# Reshaping a minibinder against an Asgard nucleotidyltransferase domain-containing protein

Target sequence: MDVPGLPQIRQDLEWLCDLSSIQGVLLFGSYVRGEMTLQSDIDVCVIAPDAETPKEKADLLGRIWKRINADKYDVRLFEELPLHMKMNVIREHEILFCDDVPALFEYFYFYRKLWADQAHKQSLSY

Starting minibinder, 76 residues: DSDDDFFSSSDSDLFMIAARAAAAGLSDDEIFRALEAAAAAGGDDSEFSERTLRKMFRQMKQYIRNYLLSQRLEQQ

Folding the sequences together gives this model.
């Protein structure tokens, strides 16, 4: 019956702000589109560019999975997503936590430019 | 030269344990049992329910696939 609202989700996930490598926490996917079912997990995207190596990413996700309610939340690292999935997050998201929103949007803008350049080259390659 | 059978001292990494098992061709059930054993032994005294571990493993599988693909490309 009840999909949790943003205040509850923020309470559930505020502990993520204690992890210094996390620069942003966003919602995306069916929750943001208003398409959630009762069986759906809430899609959470963690922005952590300082976790660059596969081991650093795995360590971060391990700490998150040890504490998060995995029955409710599905956590993904933005940096591990393929470009088209990154663009889905960039286009449709809800910011739960971000200390430096301008820096986040500069980070997103890099990928928006990369995407546009690839699409432009493909549409002009005739 | 002798075989080096010891894991590294940081083998509490659940992701790397699952990734090595997948690279060795172990089945999902065998990988899951290795994760269970590692979670119990790794100094984390929180109980992971079997249900929670299975959900974590399902989420890990995509990252394991990506990691193994990156290793194959590096070998080329």
């Amino acid at each position: 019956m009840d999909v949790p609202g943003l205040p509850q989700i923020r309470q559930d996930l505020e502990w993520l702000c204690d992890l210094s490598s996390i620069q942003g926490v966003l919602l995306f996917g069916s929750y943001v589109r208003g398409e959630m079912t009762l069986q759906s997990d809430i899609d959470v995207c963690v922005i952590a560019p300082d976790a660059e190596t596969p081991k650093e990413k795995a360590d971060l996700l391990g700490r998150i999975w040890k504490r998060i309610n995995a029955d409710k939340y599905d956590v993904r690292l933005f940096e591990e997503l393929p470009l088209h999935m990154k663009m889905n997050v960039i286009r449709e998201h809800e910011i739960l936590f971000c200390d430096d929103v301008p820096a986040l949007f500069e980070y997103f803008y890099f990928y928006r430019k990369l995407w546009a350049d690839q699409a432009h080259k493909q549409s002009l390659s005739y | 030269d002798s075989d080096d059978d010891f894991f590294s001292s940081s083998d509490s990494d659940l992701f790397m344990i699952a990734a090595r098992a997948a690279a060795a061709g172990l089945s999902d059930d065998e990988i899951f049992r290795a994760l269970e054993a590692a979670a119990a032994a790794g100094g984390d005294d929180s109980e992971f329910s079997e249900r929670t571990l299975r959900k974590m493993f399902r989420q890990m599988k995509q990252y394991i696939r990506n990691y193994l693909l990156s290793q194959r490309l590096e070998q080329q």

The target was a nucleotidyltransferase domain-containing protein from the Asgard group. Its site included a helical surface where P54, A58, L61, G62 and W65 lay among the charged K55, K57, D59 and K66. A strand from Y73 to R76, the loop residues D41, A70 and D71, and the helical E80 completed it.

All structures and binding effects described here were computed, and only experiments could confirm them.

## Round 1: Y63L

Y63L, in the binder's third helix, was predicted to boost binding over the starting design, which could not be placed reliably on the target. The new leucine nestled against target P54, K57, A58 and E80. A compact aliphatic side chain probably fitted there more easily than tyrosine's long, polar-tipped ring. This became the running best.

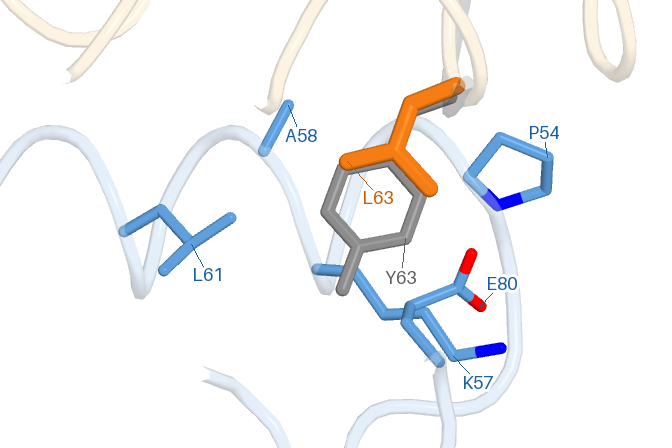
Y63L near target P54, K57, A58 and E80, with the old binder laid onto the new pose (old side chain gray, new orange, target blue). In every panel, a dashed line is a polar contact in that particular model; only those that persist from model to model count as bonds in the text.

## Round 2: Q59T

Predicted affinity decreased with Q59T in helix 3. Glutamine had packed against target L61 and hydrogen-bonded to the backbone of target V75, whereas threonine only grazed target W65 and V75. In this setting it seemed too short to replace those contacts, and Q59 stayed.

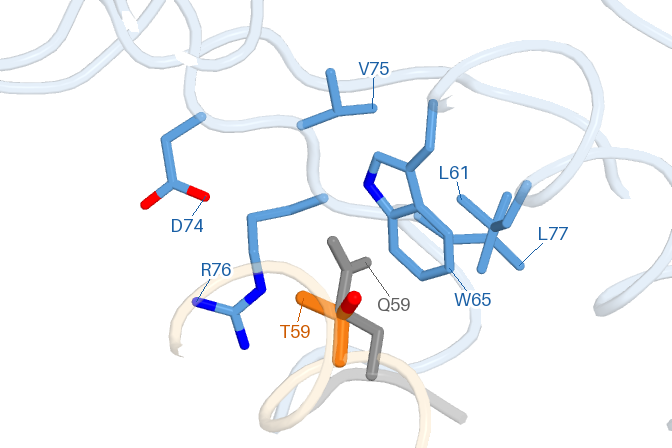
Q59T with target L61, W65 and V75.

## Round 3: R51K

The helix 3 replacement R51K left predicted affinity about the same. Arginine had formed salt bridges with target D41 and D71 and a hydrogen bond to the target A70 backbone. Lysine kept the D71 bridge and rested against A70, which apparently sufficed. The running best retained R51.

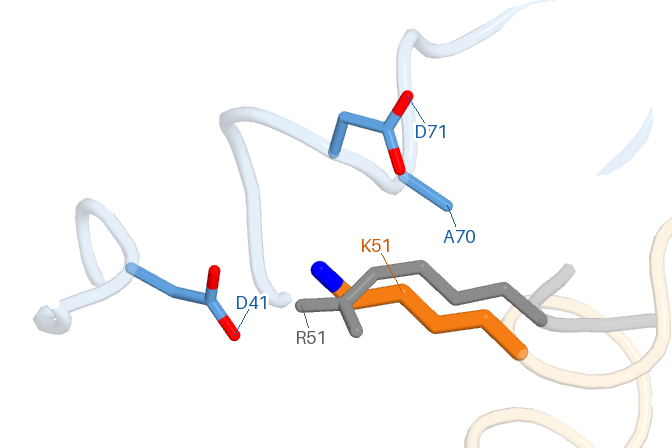
R51K beside target D41, A70 and D71.

## Round 4: K55Y, M56W and N66F

Together, K55Y, M56W and N66F in helix 3 were predicted to diminish binding greatly, and no reliable pose emerged. Binder K55 had bridged to target D41, packed against target W65 and hydrogen-bonded to the target backbone at A70 and Y73. Binder M56 and N66 had touched target W65 and P54, respectively. The aromatic rings may have crowded the interface, but none could be blamed individually. All were discarded.

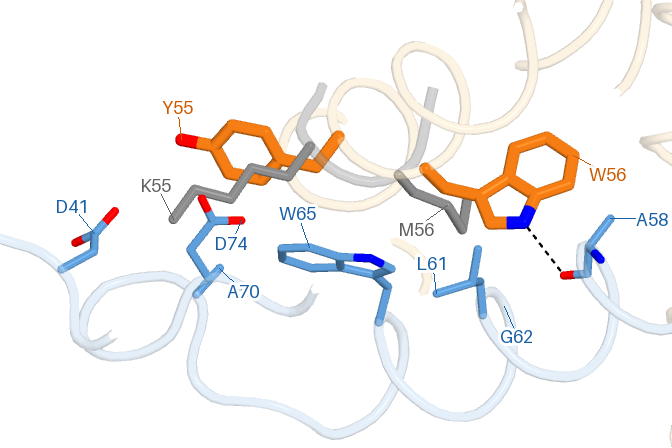
K55Y and M56W near target D41, L61, W65 and A70.

## Round 5: M16E

In helix 1, M16E decreased predicted affinity and was dropped. Methionine had lain against the target's K55, which glutamate scarcely reached, and binder N66 lost contact with target P54. Although an acid could pair with lysine's charge, packing along its hydrocarbon stem appeared more useful here.

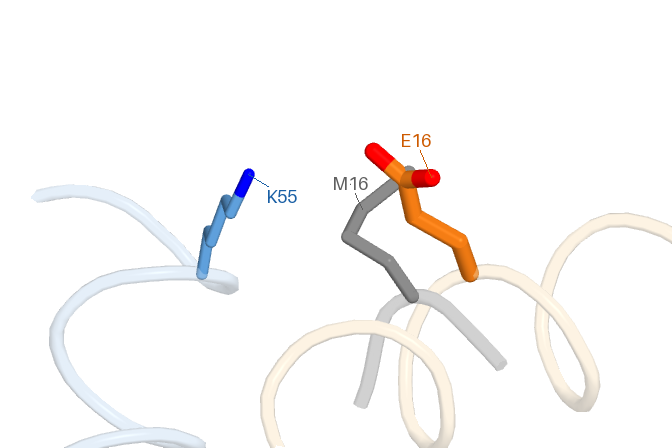
M16E next to the target's K55.

## Round 6: N66Q

N66Q, which lengthened a helix 3 side chain by one carbon, was predicted to boost binding. Glutamine preserved the packing against target P54 and added a hydrogen bond to target E80, while binder Q62 also gained one to E80. The extra reach plausibly brought the amide within range of the acid. N66Q joined the running best.

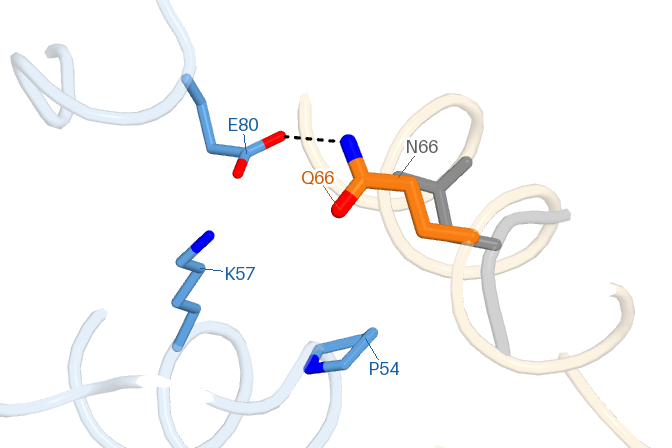
N66Q with target P54, K57 and E80.

## Round 7: M56I

With M56I in helix 3, predicted affinity decreased. Both side chains packed against target W65, but elsewhere binder M16 lost its contact with target K55 as binder Q59 gained one with target R76. Isoleucine branches next to the backbone, which may have nudged the binder's seating. Methionine was kept.

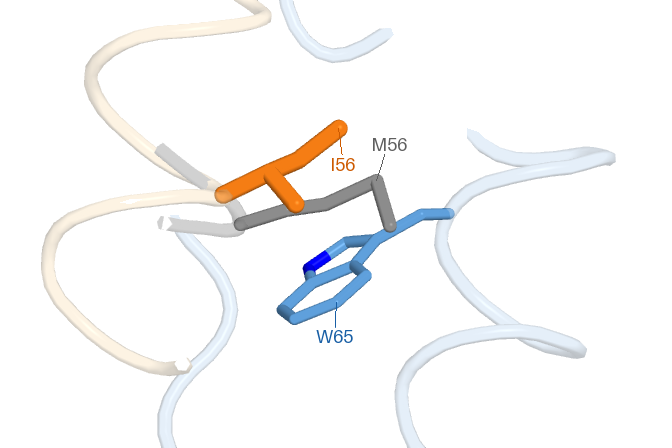
M56I beside target W65.

## Round 8: Y67M

Farther along helix 3, Y67M was predicted to diminish binding. Methionine met target P54 as tyrosine had, but the hydrogen bond from binder Q62 to target E80 disappeared. The rigid ring perhaps steadied this end of the interface better than a flexible chain, and Y67 remained.

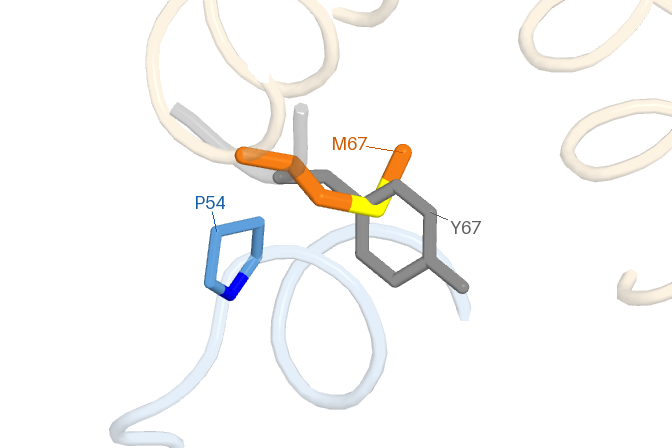
Y67M next to target P54.

## Round 9: R51Y, L63Q and Q66L

Predicted affinity decreased sharply when R51Y, L63Q and Q66L were combined in helix 3, leaving no dependable model of the complex. The set removed the charge facing target D41 and D71, put a polar amide in leucine's niche, and eliminated a hydrogen-bond donor to target E80. Any of these could have contributed, and none was carried forward.

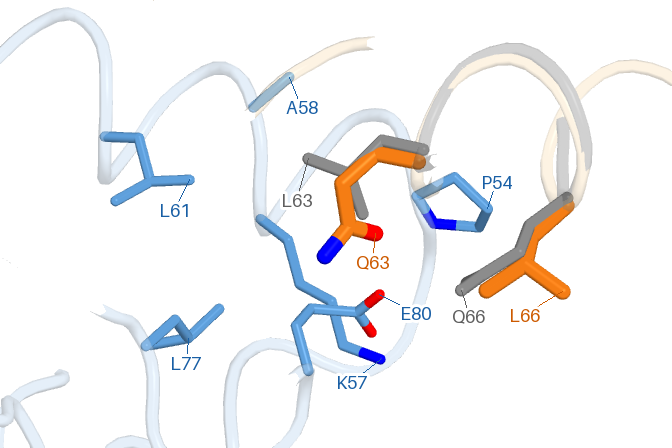
L63Q and Q66L near target P54, A58 and E80, with the variant laid onto the earlier design's pose.

## Round 10: K55R

K55R in the binder's helix 3 was predicted to diminish binding greatly. Arginine kept the salt bridge to target D41 and the backbone bond to target A70, and added a bridge to target D74. Binder S12 also gained a hydrogen bond to target D59. However, lysine's packing against target W65 and its bond to the target Y73 backbone were lost, suggesting that precise fit mattered beyond charge. Lysine stayed.

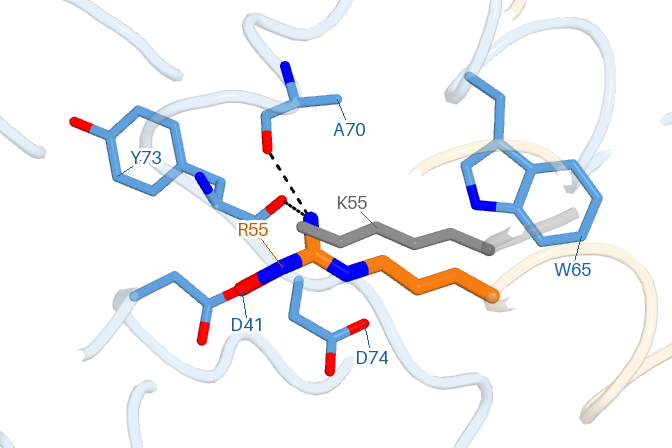
Binder K55R among target D41, W65, A70, Y73 and D74.

## Round 11: T52E

A large decrease in predicted affinity followed T52E in helix 3. Threonine had rested against target W65, whereas glutamate lay against target A70, close to the negative charge of target D71. Repulsion and the loss of binder Q62's bond to target E80 probably outweighed new packing elsewhere. The replacement was rejected.

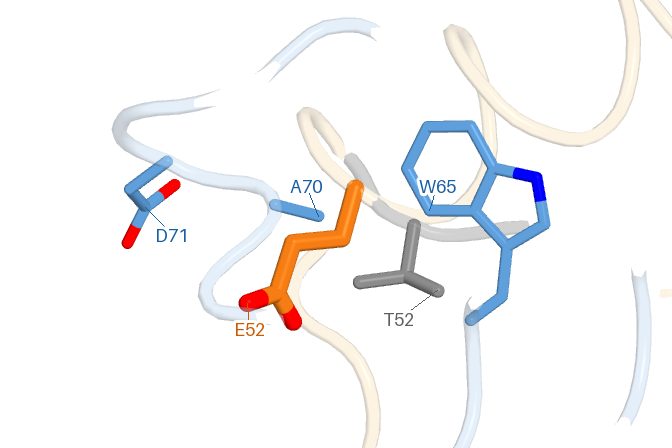
T52E with target W65, A70 and D71.

## Round 12: F6D, F7Y and K55V

The loop replacements F6D and F7Y, made with K55V in helix 3, were predicted to diminish binding. Neither loop position engaged the target steadily, before or after. Valine kept none of lysine's contacts, and binder Q59 lost its packing against target L61. K55V was thus the likeliest cause, though it was not tested alone. The running best stood.

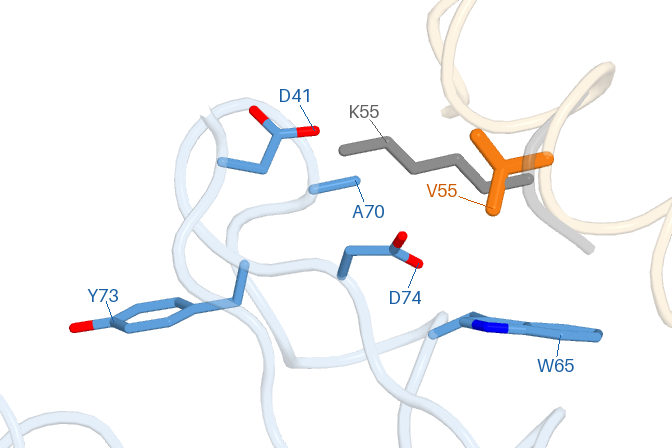
Binder K55V near target D41, W65, A70 and Y73.

## Round 13: M60W

Predicted affinity increased greatly with M60W in helix 3. Methionine had made no lasting target contact, but tryptophan packed against target A58 and hydrogen-bonded to its backbone. Binder Q59 also gained a hydrogen bond to target W65, and binder R58 no longer sat close to the like-charged target R76. The indole's broad face and NH donor seemed well suited to the exposed helix around a small alanine. This became the running best.

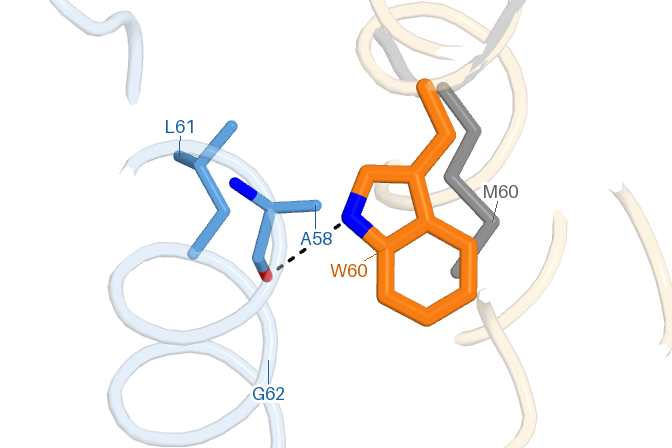
M60W beside target A58, L61 and G62.

## Round 14: E47S, F48Y and L63P

Combining E47S and F48Y in a loop with L63P in helix 3 was predicted to diminish binding severely, and the binder could no longer be placed with confidence. Both original loop residues had touched target K66. Proline, lacking a backbone NH, may have distorted the helix where leucine had met target P54 and A58, although its effect was not isolated. The set was dropped.

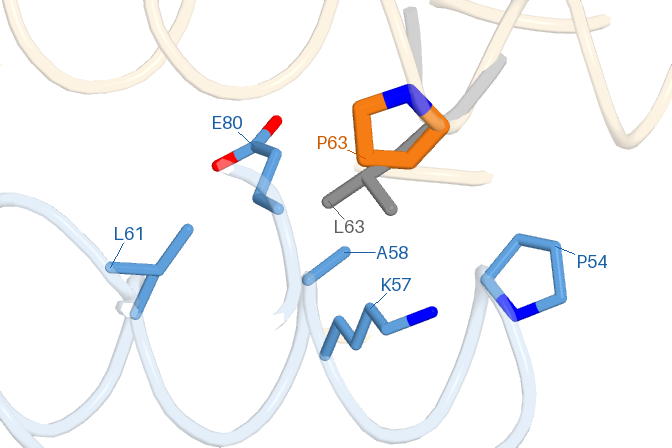
L63P with target P54, K57, A58 and E80.

## Round 15: M56L

M56L in helix 3 made little difference to predicted affinity. Leucine extended the packing from target W65 to L61 and G62, while binder Q59 lost its hydrogen bond to W65, perhaps an even trade. Leucine branches farther from the backbone than isoleucine, which may explain why it was tolerated. M56 was retained.

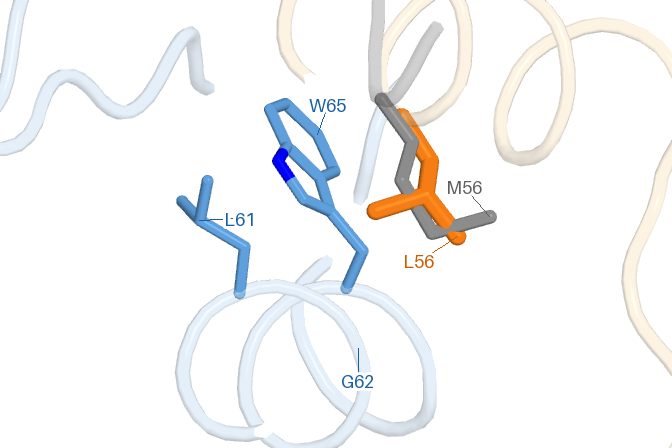
M56L near target L61, G62 and W65.

## Round 16: Q59L

The replacement Q59L in helix 3 decreased predicted affinity. Leucine packed against target L61, W65 and R76 but could not reproduce glutamine's hydrogen bonds to target W65 and the V75 backbone. A polar group seemed valuable at this position, and leucine was not adopted.

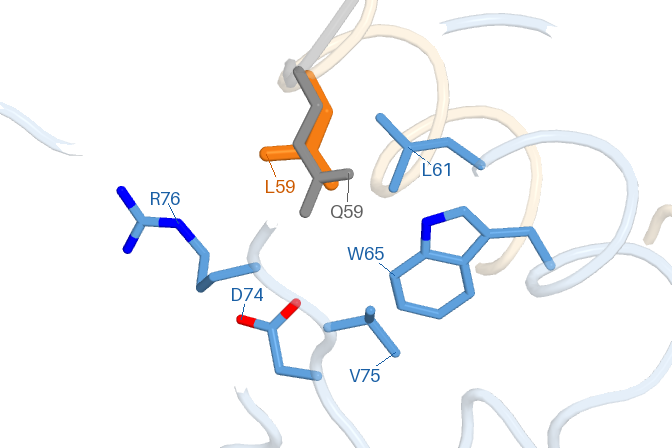
Q59L among target L61, W65, V75 and R76.

## Round 17: S12V

Predicted affinity was essentially unchanged by S12V, in a binder loop. Neither serine nor valine held a steady contact with the target, consistent with the neutral result. The running best kept serine.

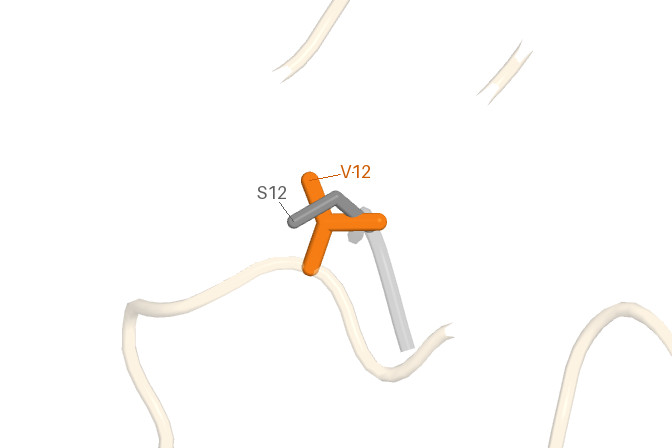
S12V, with no target residue near enough to draw.

## Round 18: F48L, Q59T and S70Q

F48L in a loop, together with Q59T and S70Q in helix 3, was predicted to boost binding. Leucine preserved phenylalanine's contact with target K66, and binder Q70 merely brushed target P54. Threonine gave up glutamine's contacts with target L61 and V75 but both packed against and hydrogen-bonded to target W65, while binder W60 now reached L61.

Q59T alone had decreased predicted affinity in round 2. The tryptophan added since then may have made threonine more suitable, or the accompanying replacements may have offset its cost. All three entered the running best, with no way to assign the credit.

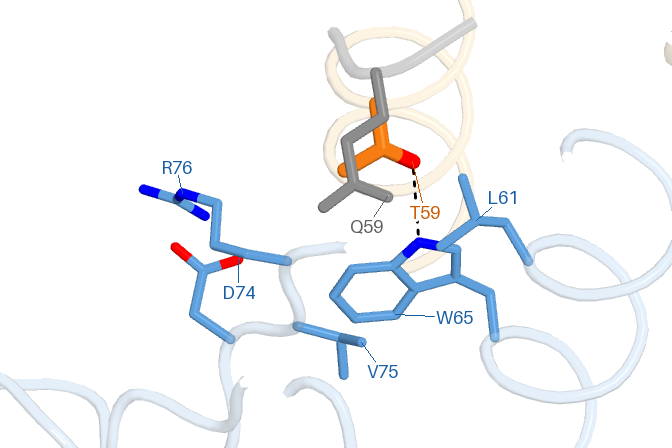
Q59T with target L61, W65, V75 and R76.

## Round 19: R58A

After R58A in helix 3, predicted affinity stayed about level. Arginine had formed a salt bridge with target D74 while again lying near the positive target R76, and alanine made no steady contact. Losing an attraction and a repulsion together may have balanced out. R58 remained.

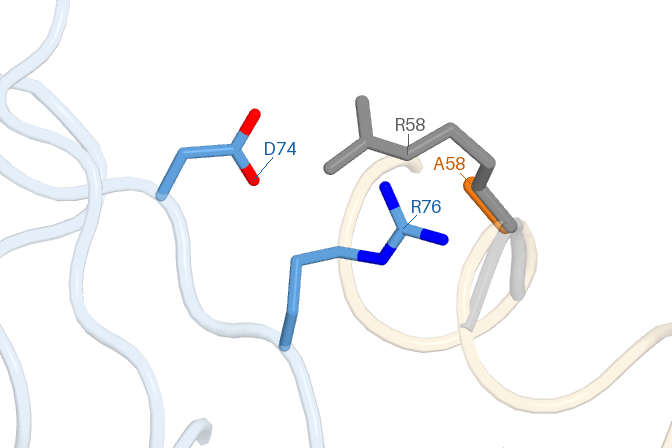
R58A beside target D74 and R76.

## The resulting design

The overall best came from round 18 and carried F48L, Q59T, M60W, Y63L, N66Q and S70Q. Its predicted affinity was far higher than the starting design's, and its interface was modelled with confidence.

Final sequence: DSDDDFFSSSDSDLFMIAARAAAAGLSDDEIFRALEAAAAAGGDDSELSERTLRKMFRTWKQLIRQYLLQQRLEQQ

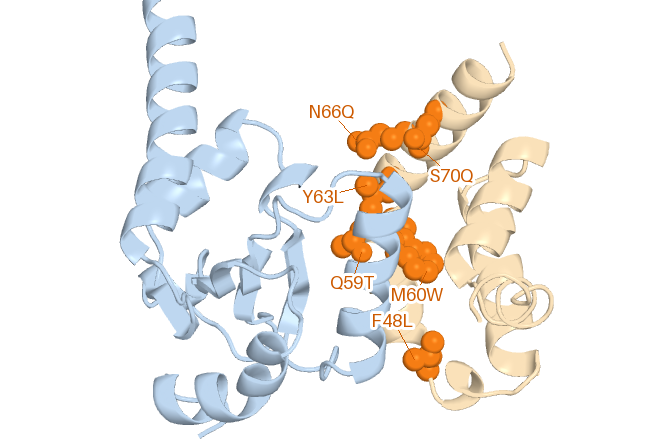
The whole final complex, with the target pale blue, the binder pale orange and side chains that differ from the start as orange spheres.

## What this target wants from a binder

The predictions favored an interface carried by binder helix 3. Around target P54, A58 and E80, they preferred a compact leucine at 63, a tryptophan at 60 that could both pack and hydrogen-bond, glutamine's reach at 66, and tyrosine over methionine at 67. Around target W65, they favored threonine over glutamate at 52, methionine or leucine at 56, and a hydrogen-bonding side chain at 59, where the choice of glutamine or threonine appeared to depend on context.

Near target D41 and D71, the models favored positive charge: arginine or lysine at binder position 51, but specifically lysine at 55. In helix 1, methionine at 16 supplied packing against the target's K55.

The predictions argued against acids at binder positions 16 and 52, isoleucine at 56, leucine at 59 and even the conservative arginine at 55. Combinations that loaded helix 3 with aromatic rings at 55, 56 and 66, or included glutamine or proline at 63, were also strongly disfavored.